Designing a minibinder against a bacterial TNT domain-containing protein

Target sequence: MLSRPCGFLKDPIKTSLSPGTKIDIYGYSTGYYASPVGTPAEMRALVPGYLERPHTVYEAVKPVDTLSGQAMPWFGQPGLGTQYKFTQSFETMLKRGIIREVDK

Starting binder sequence: QEYFNASKFIKENKLSIEEQLLLYILMQFDEEGDNFFNKKKTIKHFKILKKLNKKDKKFKKLLKDFMKTGSEEIEEELLKMFEEYLKKQ

This is the structural model for those sequences.
């Protein structure tokens, strides 16, 4: 039985991102969480210091399975933006040609 | 066993931002394996983490610095300090 992923308001659902879908992170390629590009910072409800982390945009090259749901409100932020949790890290997906890094 | 609901816990207990950050740290520490977020275990560990934060001036300072910077190195140190503290409980 899989543990409940962190930071979702409700249990997330399994979905597949189509090729061409763009996502971004404030973090490192060793992570697993992203949002659709353009999601406002306050809707991500990030740990306060996370906006200081590197910002990287990825694009799906192949269909990629992910968990999808709304970020819970916390840290004084409204949350409710879509967030994804992947089963593979971004660096693994890059190595496998599933995603590519793109310019902002 | 009952499932821990972080959003409900924050709201019902009116956790401060600092306490929410402690809950975040706990969730990173327990993000191992397939059995995370048992309600009783999570609340027990949260109380232990609050005690650490209250008693240890180094931990408290690092937590505030982490809040400002998002430093991965500080996050790792906080996790190590919590792990060591748990071994003593």
């Amino acid at each position: 039985m899989l543990s409940r992923p962190c930071g979702f308001l409700k249990d997330p659902i399994k979905t597949s991102l189509s090729p061409g879908t763009k996502i971004d992170i404030y973090g490192y390629s060793t992570g697993y969480y992203a949002s659709p590009v353009g999601t406002p910072a306050e809707m991500r409800a990030l740990v306060p210091g996370y906006l200081e982390r590197p910002h990287t945009v990825y694009e799906a090259v192949k269909p990629v399975d992910t968990l999808s749901g709304q970020a819970m409100p916390w840290f004084g932020q409204p949350g409710l933006g879509t967030q994804y949790k992947f089963t593979q890290s971004f660096e693994t997906m890059l190595k496998r040609g599933i995603i590519r890094e793109v310019d902002k | 066993q009952e499932y821990f609901n972080a959003s409900k816990f924050i709201k019902e207990n009116k956790l401060s931002i600092e306490e929410q950050l402690l809950l975040y740290i706990l969730m990173q520490f327990d993000e191992e394996g397939d059995n995370f977020f048992n309600k009783k275990k999570t609340i027990k560990h949260f109380k232990i983490l609050k005690k650490l934060n209250k008693k240890d001036k180094k931990f408290k300072k690092l937590l505030k610095d982490f809040m400002k910077t998002g430093s991965e190195e500080i996050e790792e140190e906080l996790l190590k300090m919590f792990e060591e503290y748990l071994k003593k409980q």

Every structure here is a model, and every gain, loss or tie is computed rather than measured.

1. What does Q20V do to the binder? The mutant ranks far lower than the starting design. Q20, in helix 2, lies against the target's W74 and F75 and hydrogen-bonds to the F75 backbone. Valine is shorter and cannot make that bond, which may explain why the binder no longer has a reliable placement. The starting design remains the current lead.

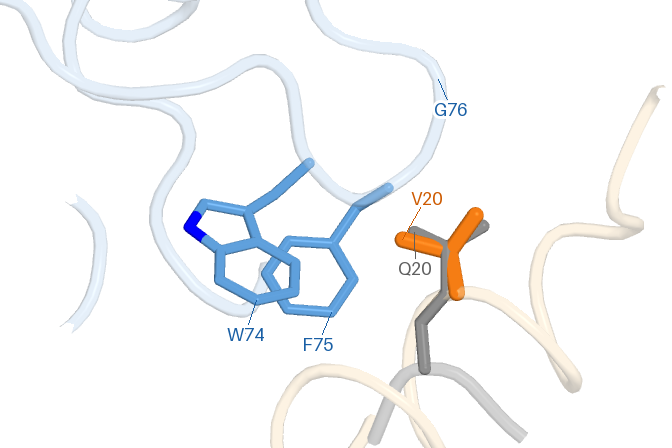
Q20V beside the target's W74, F75 and G76, with the old side chain gray, the new one orange and target residues blue. Only one of the repeated predictions is pictured each time, with dashes for its possible hydrogen bonds; the text goes by what most predictions agree on, which may be fewer bonds.

2. How does Y24F+F66Q+G70D+E72R fare? Its predicted effect is strongly negative, and it is dropped. In the current lead, Y24 and F66 both touch the target's V47 and Y50, the backbone of loop residue G70 hydrogen-bonds to target R53, and E72 only grazes the surface. The mutant cannot be positioned with confidence, and no one edit can be blamed.

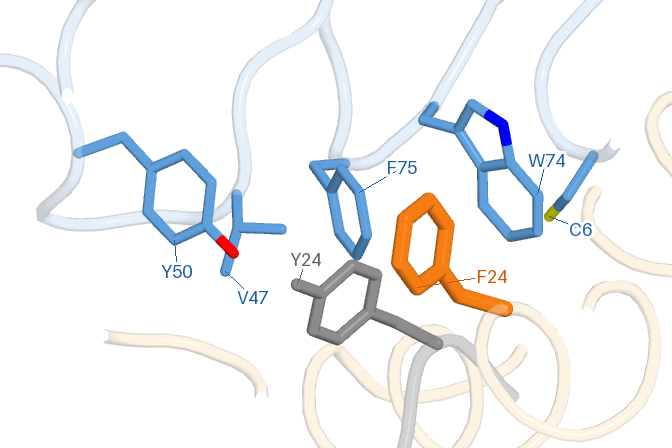
Y24F with the target's C6, V47, Y50, W74 and F75.

3. What follows from Y3F, near the binder's N-terminus? It is predicted to be harmless, with no gain, and is not kept. Y3 rests on the target's R4, whereas phenylalanine, lacking the hydroxyl, keeps no steady contact. That loop contact seems to contribute little.

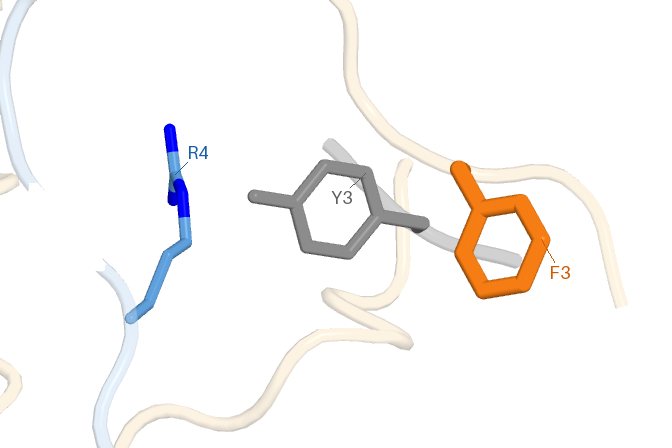
Y3F next to the target's R4.

4. What happens when D30E+E75D lengthens one acidic side chain and shortens another? The mutant ranks higher and becomes the current lead. Position 30, in helix 2, has no lasting target contact either way. In helix 5, E75 forms a salt bridge with the target's R53, while the shorter D75 only brushes R53 and Y50. These contacts do not explain the gain. Glutamate generally suits a helix better than aspartate, so D30E might help, but it is not tested alone.

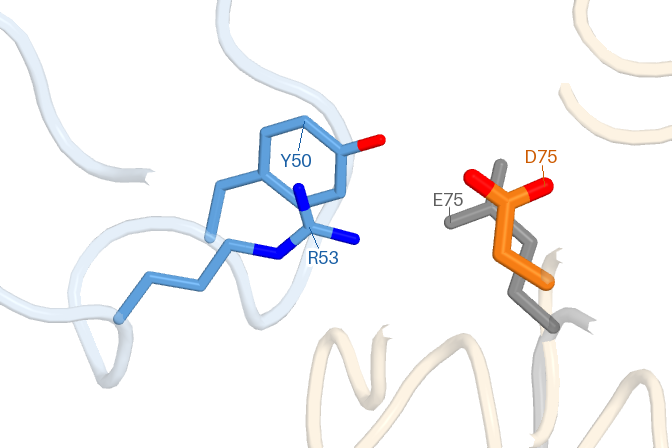
E75D with the target's Y50 and R53.

5. Where does M27F+E31K+F37G+S71N stand? It is far inferior by the score and is discarded. In the current lead, E31 of helix 2 touches the target's P5, hydrogen-bonds to its Y33 and pairs with its K85. Lysine loses all of this, plausibly repelled by K85. M27's packing on target C6 fades with phenylalanine, F37G gives up target S3 and R4, and position 71 stays marginal. The binder also shifts, so the cause cannot be pinned to one edit.

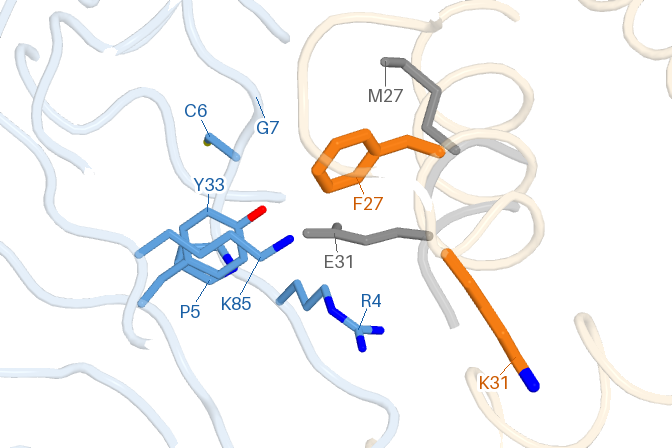
M27F and E31K near the target's R4, P5, C6, G7, Y33 and K85.

6. What should we expect of Y24F+D34G+E72Q+D75E? This mutant is expected to be a stronger binder, and all four edits pass into the current lead. F24 gives up tyrosine's hydrogen bond to the target's Y50 but packs against that ring, while keeping target C6, V47, W74 and F75. E75 regains the salt bridge to target R53 and hydrogen-bonds to Y50, perhaps taking over the hydroxyl's role. Q72 leans on target Y28 as E72 did, and position 34 makes no steady contact before or after. The credit is shared, but Y24F alone seems an unlikely cause of the loss in mutant 2.

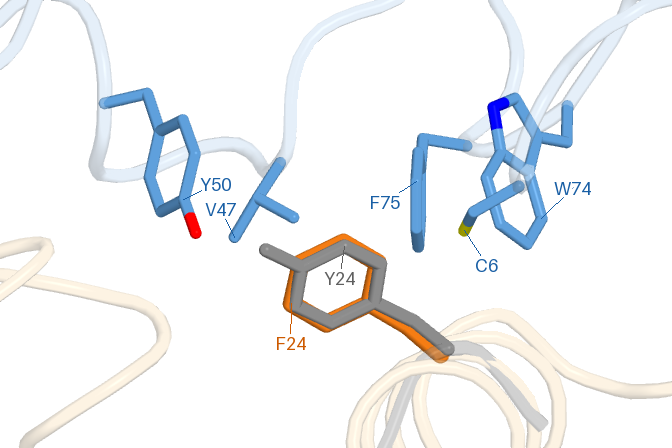
Y24F among the target's C6, V47, Y50, W74 and F75.

7. How does a binder loop respond to F36P? The edit is predicted to be harmful and is left behind. F36 covers the target's L2 and R4, whereas proline only skims R4. The smaller surface, or the constraint proline puts on the backbone, could account for the loss.

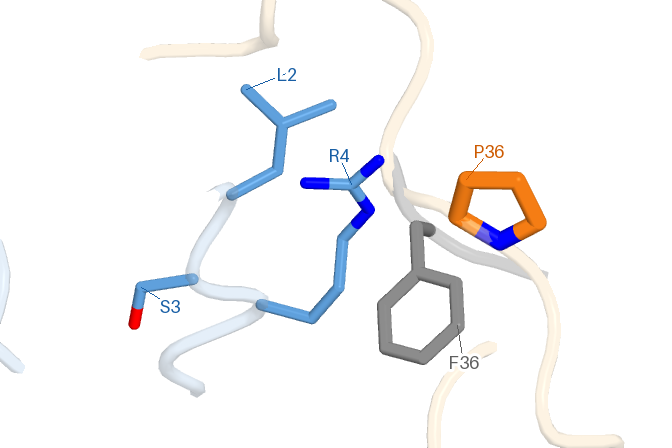
F36P beside the target's L2, S3 and R4.

8. What comes of I17N+Q20R+Q72R+E75D? It ranks far below the current lead, which stands. The edits disturb two regions: I17 and Q20 hold the target's F75, while Q72 and E75 meet its Y28, Y50 and R53. No trustworthy complex emerges. Putting polar asparagine against an aromatic ring and replacing the hydrogen-bonding Q20 are both plausible causes, though neither is isolated here.

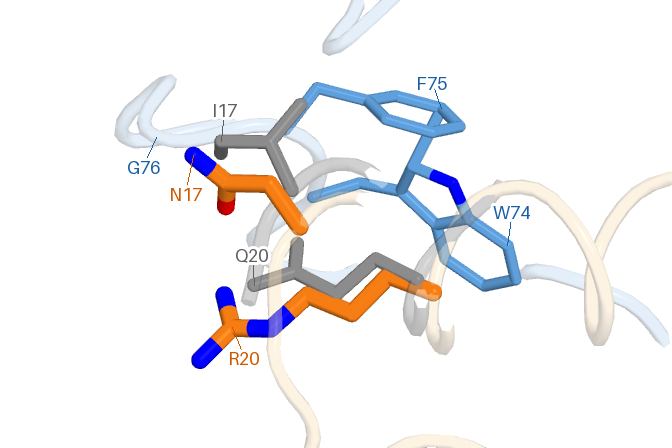
Q20R and I17N near the target's W74, F75 and G76.

9. What does L21Y bring to helix 2? The predicted effect is strongly negative, so leucine stays. Tyrosine touches the target's V47 and F75 just as leucine does, but the damage appears elsewhere. Binder F24 loses target C6, and binder M67 loses both its packing on target P48 and its backbone hydrogen bond to G49. The bulky, rigid ring probably pushes the surfaces apart.

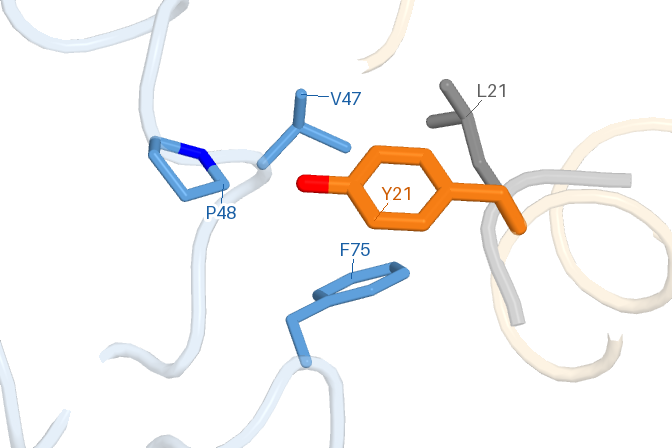
L21Y with the target's V47, P48 and F75.

10. How does G70S+E75D compare? It is expected to be a much weaker binder and is not adopted. Both positions engage the target's R53 in the current lead, G70 through its backbone and E75 through its charge, and the mutant finds no dependable position. Since an earlier lead carried D75, suspicion falls more on G70S. Glycine may allow a loop shape that serine resists, although the edit is not tested alone.

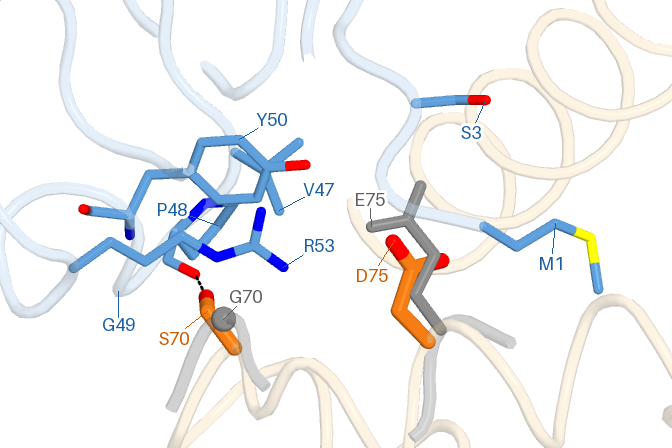
G70S and E75D, with target residues including V47, P48, G49, Y50 and R53.

11. What about F24Y+F36Q? This mutant ranks lower, leaving the current lead in place. Y24 recovers its hydrogen bond to the target's Y50 but loses C6, and binder Q20 picks up target W74. Q36 only grazes the target's first residues, where F36 packed on L2 and R4. Either edit could be responsible, and the restored hydrogen bond is not enough to put the pair ahead.

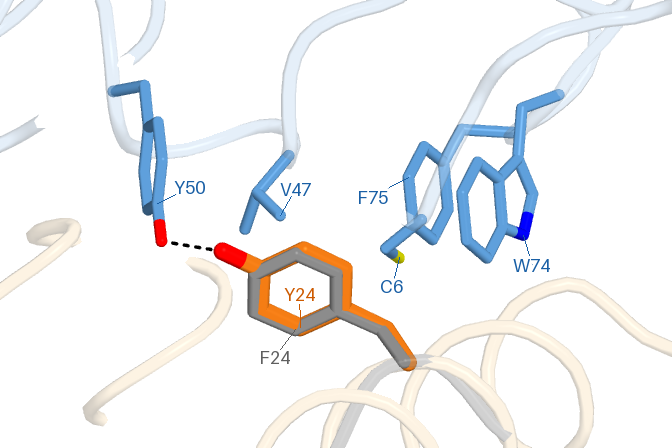
F24Y with the target's C6, V47, Y50, W74 and F75.

12. What difference does N5D make? It is predicted to be helpful and joins the current lead. N5 has no stable target contact, and D5 comes just within reach of the target's R4. A negative charge near that arginine may be favorable, or aspartate may steady the start of binder helix 1. No salt bridge appears, so the contacts explain little.

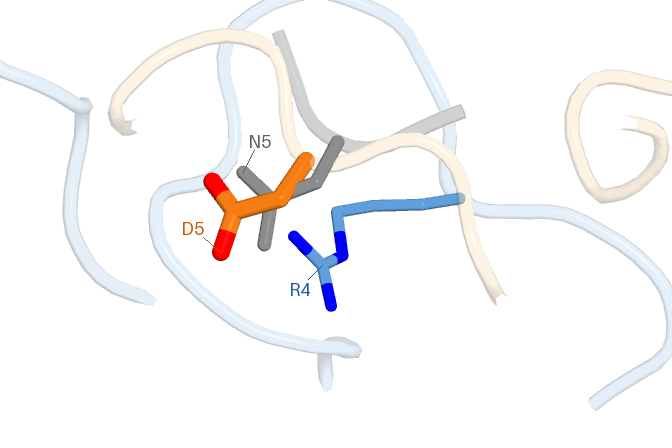
N5D near the target's R4.

13. How is K68H received in helix 4? It ranks level with the current lead and is not carried forward. Lysine and histidine both have only glancing contact with the target's G49 and E52, so the positive charge seems dispensable. Binder E31 gains a hydrogen bond to the backbone of target C6, without a clear benefit.

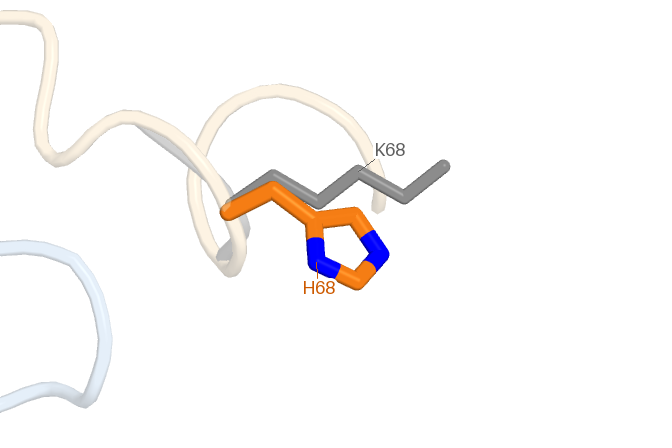
K68H, with no target residue close enough to be drawn.

14. And F66L+K68D, in the same helix? The predicted effect is neutral, so the current lead is unchanged. F66 packs against the target's V47 and Y50, while L66 merely brushes P48 and G49, and D68 stays at the edge by target E52. Binder L21 loses target V47, binder F24 loses target F75, and E31 again bonds to the C6 backbone. The contacts do not readily explain the tie, but the ring at 66 appears replaceable in this combination.

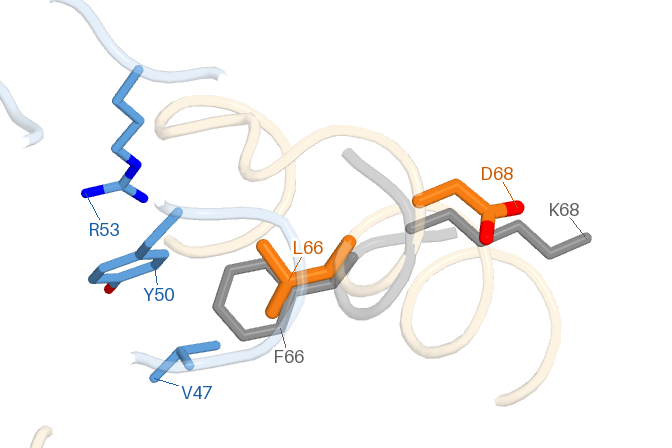
F66L and K68D near the target's V47, Y50 and R53.

15. What is the result of F24M+F37L? The mutant is inferior by the score and is set aside. M24 keeps the target's V47, W74 and F75 but loses C6 and Y50, and L37 loosens the contact with target S3. Binder F66 also slips off V47 and binder E75 loses its hydrogen bond to Y50, though E31 gains the bond to C6. A flexible chain may fill the site around position 24 less well than a flat ring, but both edits could contribute.

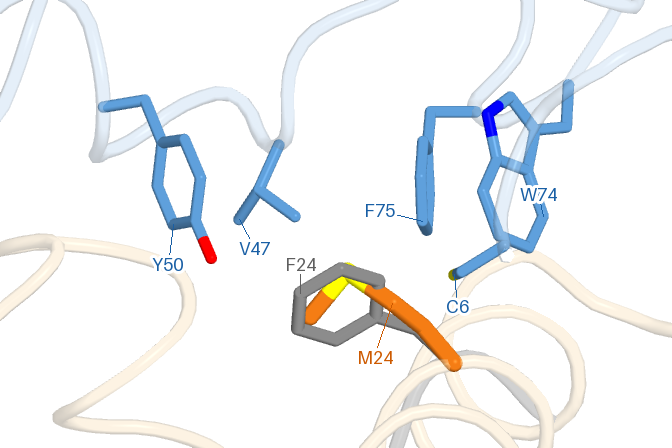
F24M among the target's C6, V47, Y50, W74 and F75.

16. What does L21M change? It ranks about the same, and leucine is retained. Methionine keeps the target's V47 and F75 and reaches P48, which binder M67 lets go. Together with L21Y, this suggests room for a nonpolar aliphatic chain but not for a large ring.

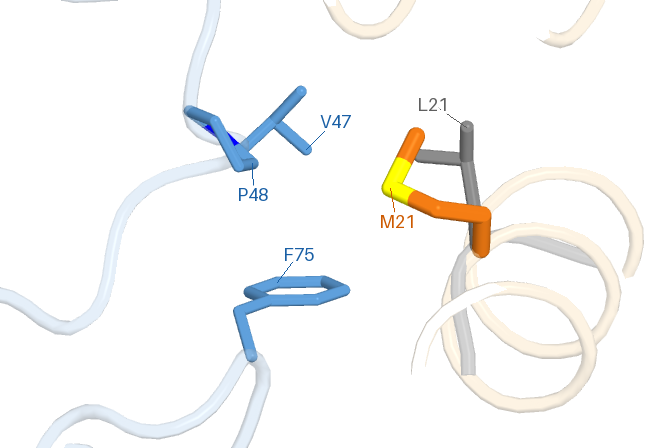
L21M with the target's V47, P48 and F75.

17. How does S7I+Q20H+F24L+G70Q perform? It is predicted to be very harmful and goes no further. In the current lead, S7 sits on the target's M72, Q20 bonds to the F75 backbone, F24 fills the hydrophobic patch, and G70 bonds to R53. The model cannot settle on a complex. The causes are entangled, although every other mutant altering Q20 or G70 also loses its placement.

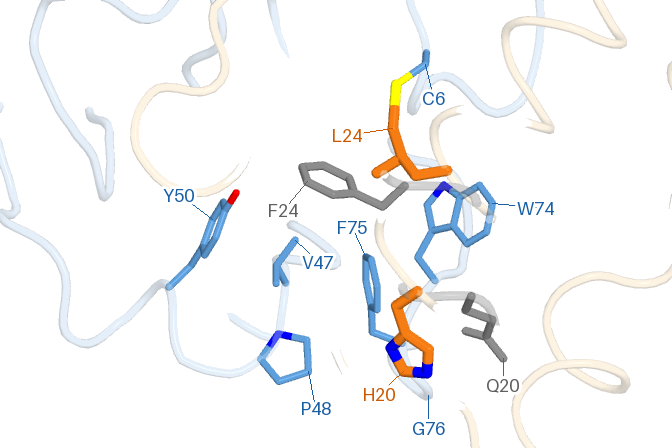
F24L and Q20H near the target's C6, V47, P48, Y50, W74, F75 and G76.

18. What does helix 1 make of A6F? The mutant is expected to be a weaker binder, so alanine stays. Both side chains touch the target's M72, but the larger one adds no new partner, and binder F24 loses target F75. The extra bulk may nudge the binder out of its fit.

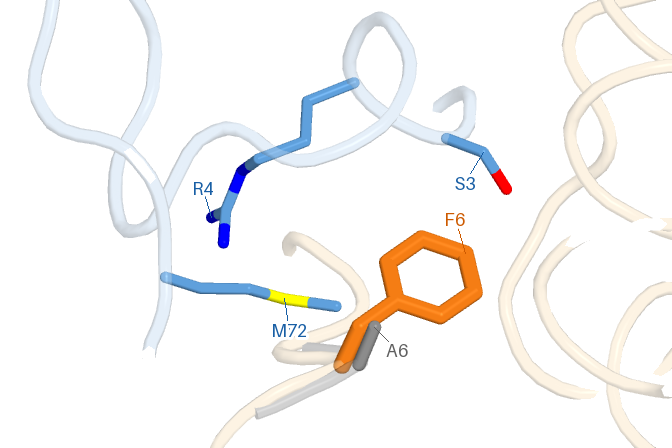
A6F with the target's S3, R4 and M72.

19. Where does F37A+E76K land? It ties with the current lead and is not taken up. Alanine keeps only a trace of F37's contact with the target's S3, position 76 has no steady contact with either charge, and binder E31 once more bonds to the backbone of target C6. The ring at 37 seems expendable, which points toward F24M as the costlier edit in mutant 15.

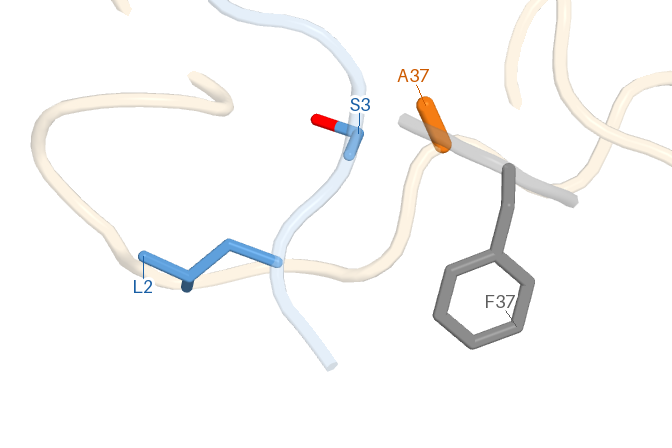
F37A beside the target's L2 and S3.

The best design overall is mutant 12, which differs from the start by N5D+Y24F+D30E+D34G+E72Q, with E75 changed and then restored. It ranks far higher than the starting design, and its interface is predicted with confidence.

Final binder sequence: QEYFDASKFIKENKLSIEEQLLLFILMQFEEEGGNFFNKKKTIKHFKILKKLNKKDKKFKKLLKDFMKTGSQEIEEELLKMFEEYLKKQ

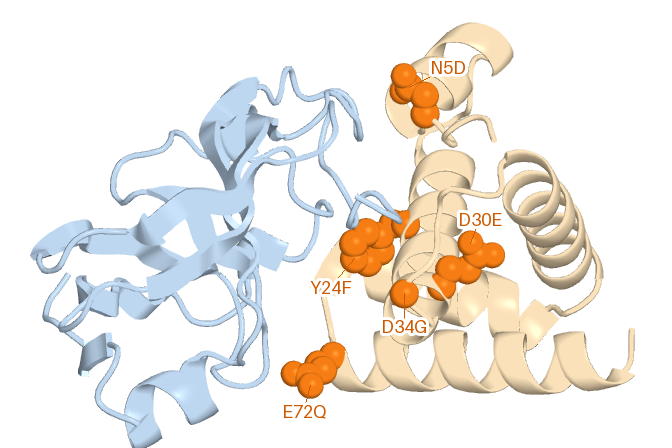
The whole final complex, with the target pale blue, the binder pale orange and the side chains that differ from the start as orange spheres.

What, then, does this target want? The predictions favor a close nonpolar fit over its V47, Y50, W74 and F75, supplied mainly by binder helix 2. That means an aromatic ring at 24, phenylalanine in the best design, and leucine or methionine at 21, flanked by I10 and I17. Glutamine is favored at 20, where it can bond to the backbone of target F75.

Around this core, the predictions favor acidic side chains facing the target's basic ones: E31 by K85, D5 near R4, and E75 by R53, though aspartate at 75 also served in one lead. Binder M67 and G70 supply backbone hydrogen bonds to target G49 and R53, and F36 covers the target's N-terminal stretch. The evidence for positions 31, 70 and 75 comes only from combined edits.

Binder positions 3, 37, 66, 68 and 76 appear to allow some variation. The changes to avoid are large rings at 6 or 21, proline at 36, valine at 20 and, less certainly, any other replacement of Q20 or G70 or a positive charge at 31.